Changing a minibinder against a rhodanese-like domain

The surface covered by this binder is made of helices and loops, with charged side chains set among a few aromatic and aliphatic ones. It belongs to a rhodanese-like domain-containing protein from Acidipropionibacterium. All structures and outcomes here were computed rather than measured, so the predicted effects on binding may be mistaken.

Target sequence: MLDVREDWERGIVSIPDDRWVPLGRIREGGWSAVADAVADPAGNAPAEVVVYCKAGVRSAEAVRLLSAGAPAGTRLRSLAGGVLAVPGAPRY

Starting binder, 81 residues: QPPSRFELRFRLRGGVLQVIVRSPEELIRKLSPDLARVARSALAEVRRHDPNATNQDILAAIADDLAHYLGAEEAEFRPLN

Folding the sequences together gives this model.
């Protein structure tokens, strides 16, 4: 799971064991901005990256920006409805 | 060159809501009263935490909140130009 929200949103709610790269860095650097954060334990690109934000709009933009540079073996998905769609999510 | 226009597009059960704006303030002026309240709340929250937030940052956050409020099946935020 890759969170693309702003730093102040991390303190409100976050998915356990996620990674975090704010969307602005992805707009600037594309895949290079996330490669280290999403690497598997061996340092390789993962088979899948699920990107999330509050309600799914920012994460969909992130997926579009990442698609050009992502390795061929990596699937990119946006979490529909964002963190607010996760069961038991606290209110913002 | 930073973008100066932004598209917000929401697919709803009854159709598509689309708007192109230059700023959060322009968007708020175009929205119905209920949607404008959602947008103003999102704008205020972003600016409280980041007084230097760009129009793009603010509009992206507004799009997230509007998509949630509307129950949109799909939503898109795109900088233009």

At the start, binder helix 2 met target W8, helix 3 ran past target R27, the stretch from K54 to R58, and L84, and strand 3 met target R64. Each design was made from the incumbent, the best design up to that point, and compared with it. The starting binder was the first incumbent.

Design 1. E45R/R78L changed a helix 2 glutamate that rested against target W8 and a strand 3 arginine that grazed target R64. The design ranked worse. It could not be placed reliably on the target, so there were no contacts to explain the result or to assign it to either change.

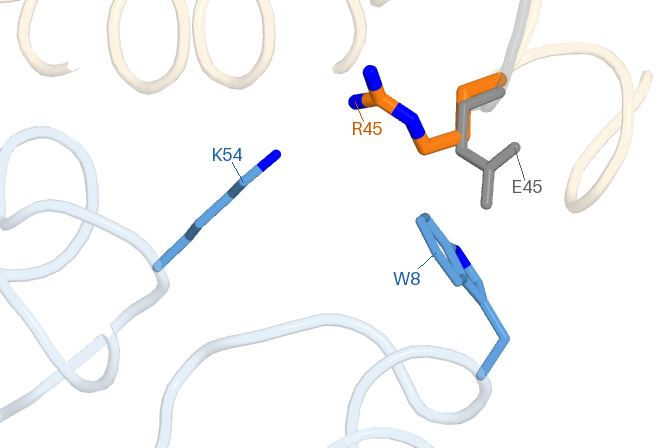
E45R near target W8 and K54, with the old side chain in gray, the new one in orange and target residues in blue. Each close-up shows one of several predicted models, with close polar atoms joined by dashes; the text counts only contacts that most of the models share.

Design 2. A63E put a longer, charged side chain in helix 3, where alanine had only brushed target V57. Predicted affinity decreased. The binding arrangement became uncertain, but a carboxylate would plausibly be both crowded and poorly solvated beside a valine.

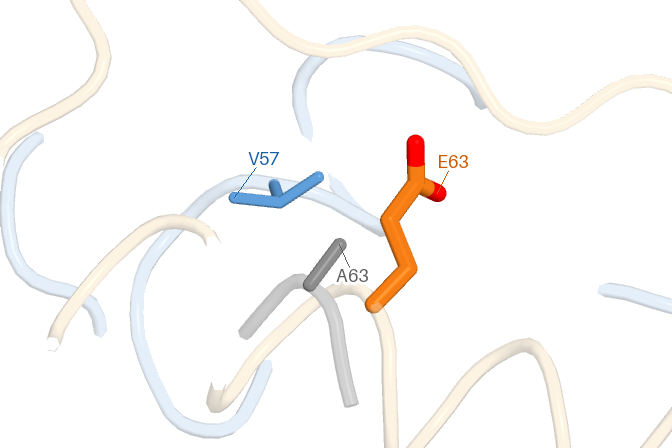
A63E beside target V57.

Design 3. A60V/F77I introduced branched side chains in helix 3 and strand 3. Binder A60 had lain against target R58, and the backbone of binder F77 had hydrogen-bonded to target R64. The pair was predicted to be damaging. No dependable model of the complex emerged, and the two effects could not be separated.

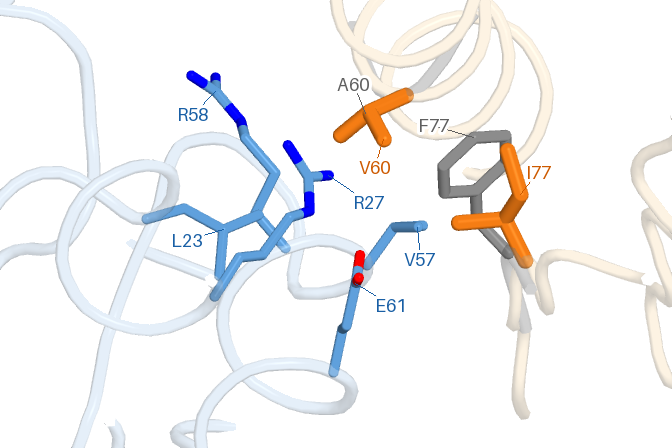
A60V and F77I with target L23, R27, V57, R58 and E61.

Design 4. E76D shortened a strand 3 side chain that both leaned on target R64 and formed a salt bridge with it. The change was predicted to be tolerated, ranking about level with the incumbent, which stayed. Aspartate kept the salt bridge without the close packing, while binder F77 gained contact with target E61. Retaining the charge may have mattered more than retaining the length.

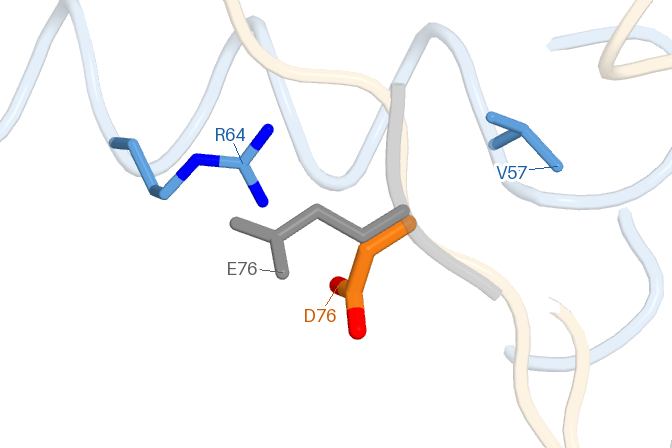
E76D with target V57 and R64.

Design 5. D57F/A60R replaced two helix 3 residues: the aspartate that formed a salt bridge with target R27 and the alanine against target R58. This design ranked worse. Its position on the target was unresolved. Removing a salt bridge and placing an arginine beside another arginine were both plausible costs, though neither was isolated.

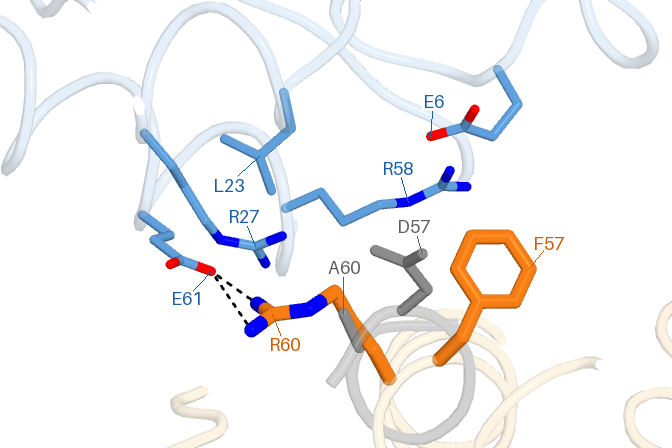
D57F and A60R among target E6, R27, R58 and E61.

Design 6. A61F placed an aromatic ring in helix 3, at a position whose alanine had made no lasting contact with the target. Predicted affinity increased greatly, and this design became the incumbent. Binder F61 nestled against target W8, E9, K54 and R58. The ring probably filled space that alanine had left empty. Charged neighbors need not rule out a hydrophobic residue, because the carbon stems of lysine, arginine and glutamate can line a pocket alongside a tryptophan.

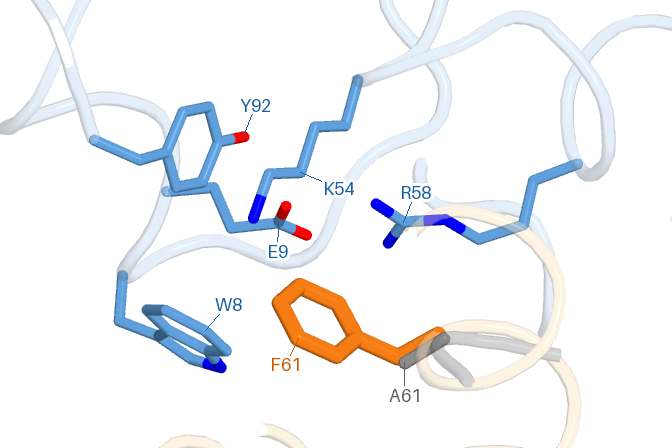
A61F surrounded by target W8, E9, K54, R58 and Y92.

Design 7. E76R/F77L changed adjacent residues in strand 3. In the incumbent, binder E76 lay against target R64 and the backbone of binder F77 hydrogen-bonded to it. The result ranked far worse. Binder R76 still touched that arginine but brought a like charge close, and L77 lost the hydrogen bond and only skimmed target E61. New contacts from binder D65 to target K54 and binder A75 to target V57 did not compensate. Repulsion, a displaced strand or both may have been responsible.

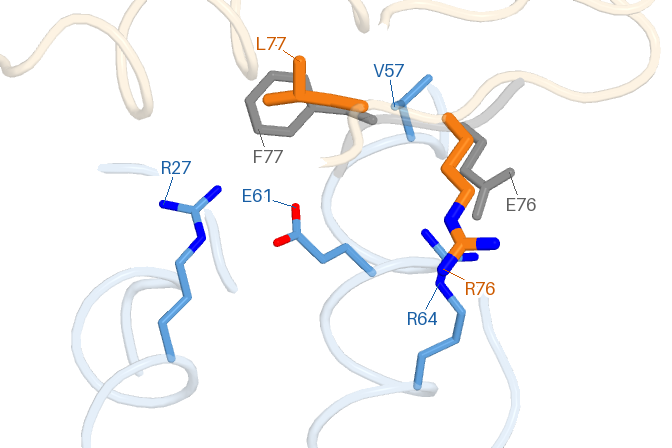
E76R and F77L with target R27, V57, E61 and R64.

Design 8. A60G removed the methyl group that lay against target R58. The change was predicted to be advantageous and joined F61 in the new incumbent. Glycine hardly reached R58, but its neighbors made new contacts. Binder A63 settled against target V57, and binder D64 touched target K54 and exchanged its hydrogen bond to the backbone of target A55 for one to that of R58. Glycine usually costs helix stability, so the gain suggested that losing the methyl let helix 3 seat more snugly.

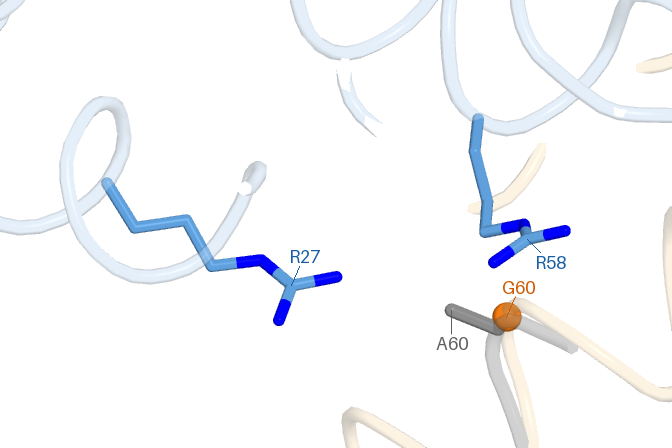
A60G near target R27 and R58.

Design 9. D65L substituted a hydrophobic residue for the helix 3 aspartate that formed a salt bridge with target K54. Predicted affinity fell sharply, and the binder no longer had a well-defined placement. Leucine is similar to aspartate in shape but uncharged, so the likely cost was leaving the lysine without its partner.

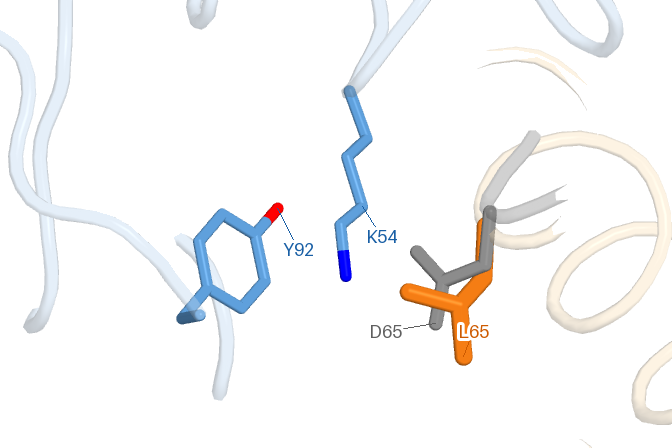
D65L with target K54 and Y92.

Design 10. Q56P/F61L changed two helix 3 residues. Binder Q56 had rested on target R27, and binder F61 by then touched target Y92 as well as W8, E9, K54 and R58. Together the changes were predicted to be severely damaging. Proline made only a glancing contact with R27, and leucine reached just W8 and R58. Both sites thus lost packing, and this design could not show how much each contributed.

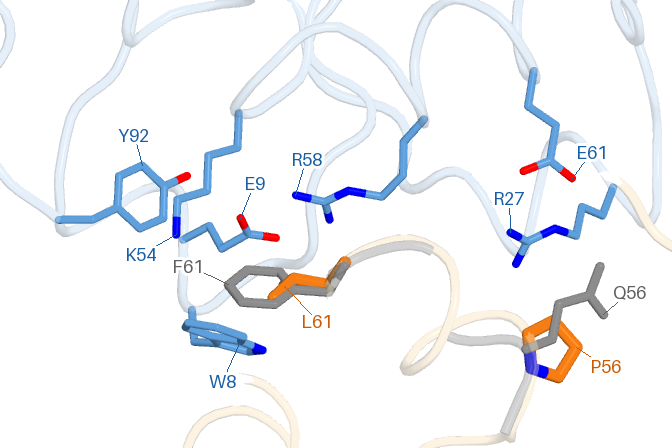
Q56P and F61L with target W8, E9, R27, K54, R58 and Y92.

Design 11. R37A trimmed a helix 2 arginine that had no persistent contact with the target. Predicted affinity was essentially unchanged, and the change was not carried forward. Alanine made no such contact either, as expected of a position outside the interface.

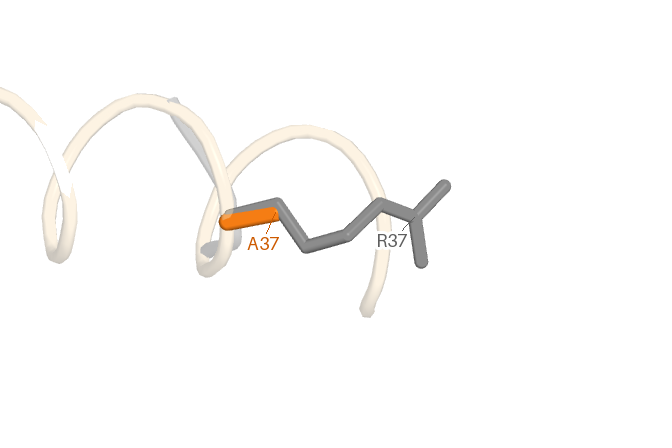
R37A, with no target residue close enough to be drawn.

Design 12. H49W/F61K enlarged a helix 2 residue that touched target W8 and replaced the ring lodged among target W8, E9, K54, R58 and Y92. The design ranked far worse and gave no trustworthy complex. A lysine could in principle pair with target E9, but it would also approach K54 and R58 and lack the ring's broad face. The tryptophan might have added crowding of its own.

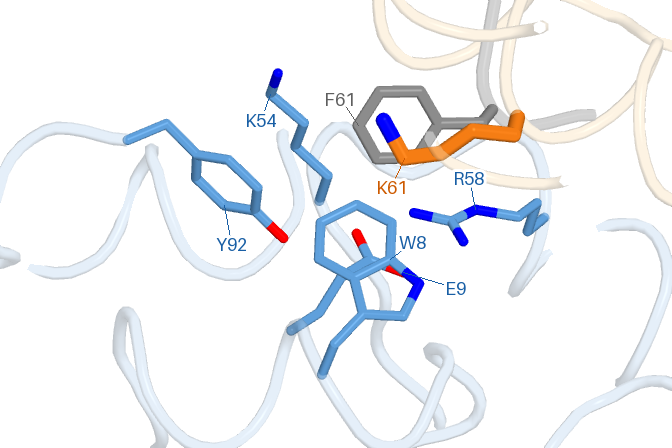
F61K among target W8, E9, K54, R58 and Y92.

Design 13. F61L, this time alone, exchanged the same ring for a smaller aliphatic side chain. Predicted affinity decreased. Leucine kept target W8 and R58 but lost E9, K54 and Y92, suggesting that the site needed size and flatness as well as hydrophobicity. The drop was smaller than in design 10, which implied that Q56P had carried an additional cost there.

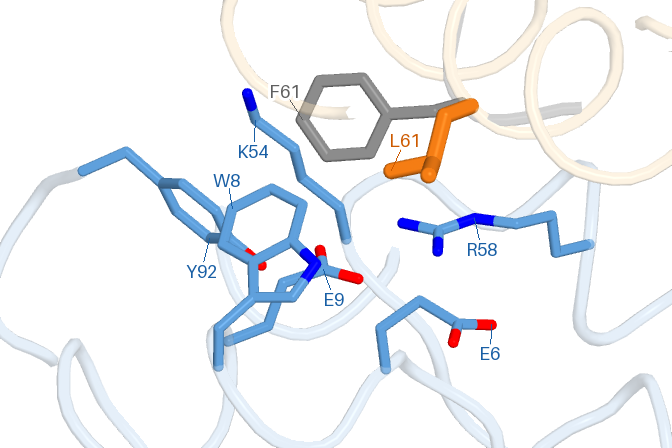
F61L with target W8, E9, K54, R58 and Y92.

Design 14. E45R/E76K reversed the charges of two binder glutamates, one against target W8 and the other against target R64. The combination was predicted to be very damaging. Binder R45 kept W8 and added both packing and a hydrogen bond to the backbone at target Y92, while binder K76 still touched R64. Elsewhere, binder F61 lost target K54, binder A63 lost target V57, and binder D64 switched from the backbone of target R58 back to that of A55. Local gains apparently came with a poorer seating of helix 3, though neither change could be singled out.

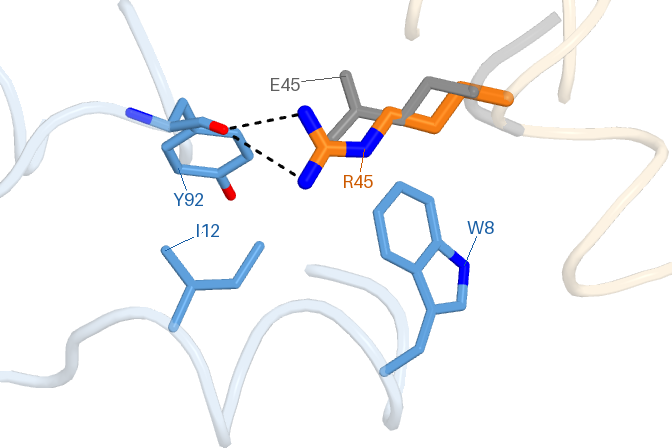
E45R with target W8, I12 and Y92.

Design 15. A63V enlarged the helix 3 alanine that now sat against target V57. It ranked far worse than the incumbent. Valine kept that contact, but binder D64 lost its hydrogen bond to the backbone of target R58. Since glutamate had also fared poorly here, limited room was a more general explanation than charge.

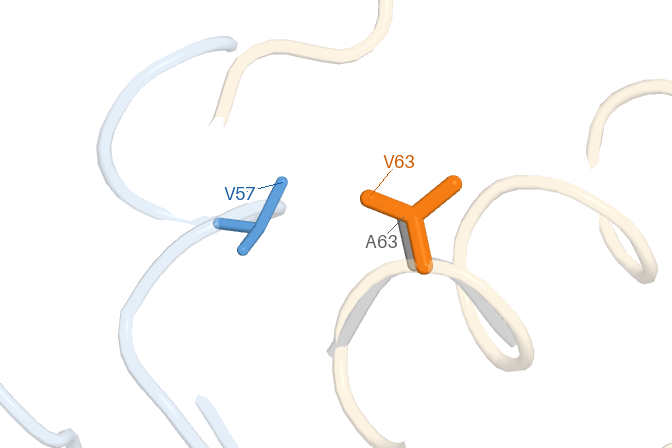
A63V against target V57.

Design 16. G60V added a branched side chain where glycine had scarcely met target R58. A large decrease in predicted affinity followed. Valine made firmer contact with R58, but binder F61 lost target K54 and binder D64 regained its bond to the backbone of target A55. Even moving binder D50 and D57 away from the like charge of target E6 did not make up the difference. The order of glycine, then alanine, then valine suggested that bulk here propped the helix away from its best fit.

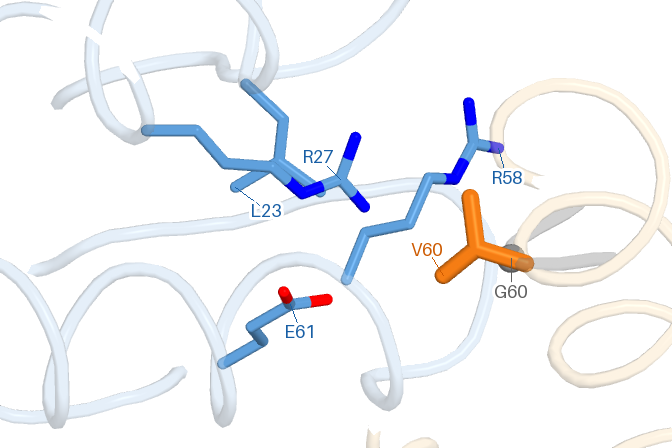
G60V with target L23, R27, R58 and E61.

Design 17. S32R/P79A changed a loop serine with no stable target contact and a strand 3 proline that lightly touched target E61. The pair ranked better and was carried into a new incumbent. Neither new residue made a sustained contact, so the interface did not explain the gain. An effect on the binder's own fold was possible, but neither change was tested alone.

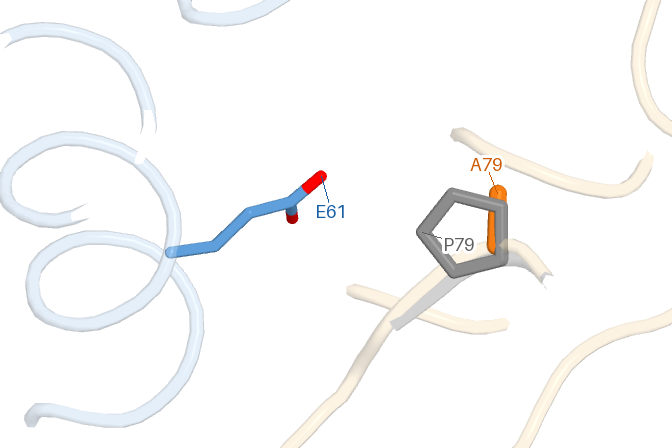
P79A near target E61.

Design 18. F77Q put a polar side chain in strand 3, where the ring lay on target E61 and the backbone hydrogen-bonded to target R64. Predicted affinity decreased steeply. The hydrogen bond survived, but the E61 contact disappeared. Binder A75 and E76 also lost their packing against target V57 and R64, respectively, and binder D64 again traded the backbone of target R58 for that of A55. The ring had probably helped to position the whole strand.

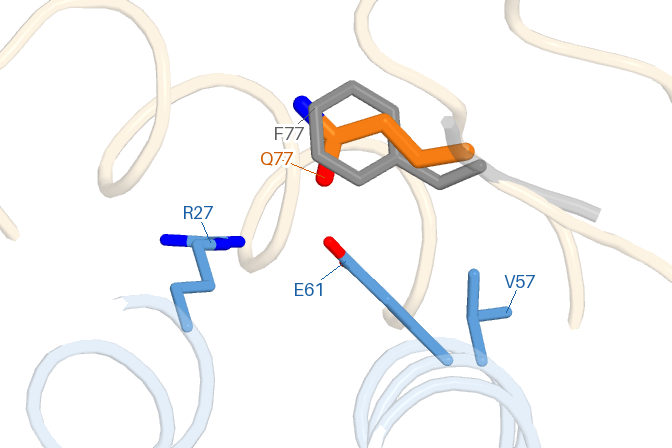
F77Q with target R27, V57 and E61.

The best design overall was design 17, carrying S32R/A60G/F61 as its distinguishing residues together with A79, or S32R/A60G/A61F/P79A relative to the start. It ranked far better than the starting binder, and its interface was predicted with confidence.

Final sequence: QPPSRFELRFRLRGGVLQVIVRSPEELIRKLRPDLARVARSALAEVRRHDPNATNQDILGFIADDLAHYLGAEEAEFRALN

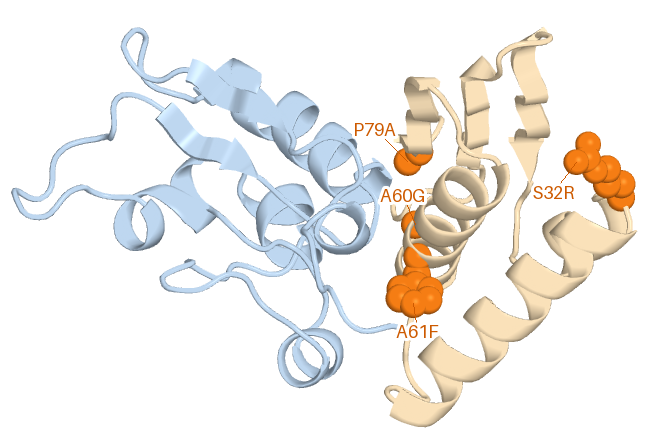
The final complex, with the target in pale blue, the binder in pale orange and the side chains that differ from the start as orange spheres.

The predictions favored an interface centered on binder helix 3. Position 61 was best served by a large aromatic ring, filling the site lined by target W8, E9, K54, R58 and Y92. Nearby positions needed to stay small, with glycine at binder 60 beside target R58 and alanine at binder 63 against target V57.

Acidic binder residues matched the target's positive charges: D57 with R27, D64 with R58, D65 with K54, and E76 with R64, where aspartate was also tolerated. Of these, only D65 had its charge removed in isolation. Binder D64, never changed, also hydrogen-bonded to the backbone of target G56, V57 and R58. In strand 3, phenylalanine was favored at binder 77 against target E61. Binder E45 and H49 on target W8, Q56 on target R27, H68 on target L84 and A75 on target V57 completed the interface, without individual tests.

The predictions argued against bulk at binder 60 or 63, replacing the rings at 61 or 77, and removing the charge at 65. Less directly, they also disfavored proline at binder 56 and a positive residue at binder 76, facing target R64.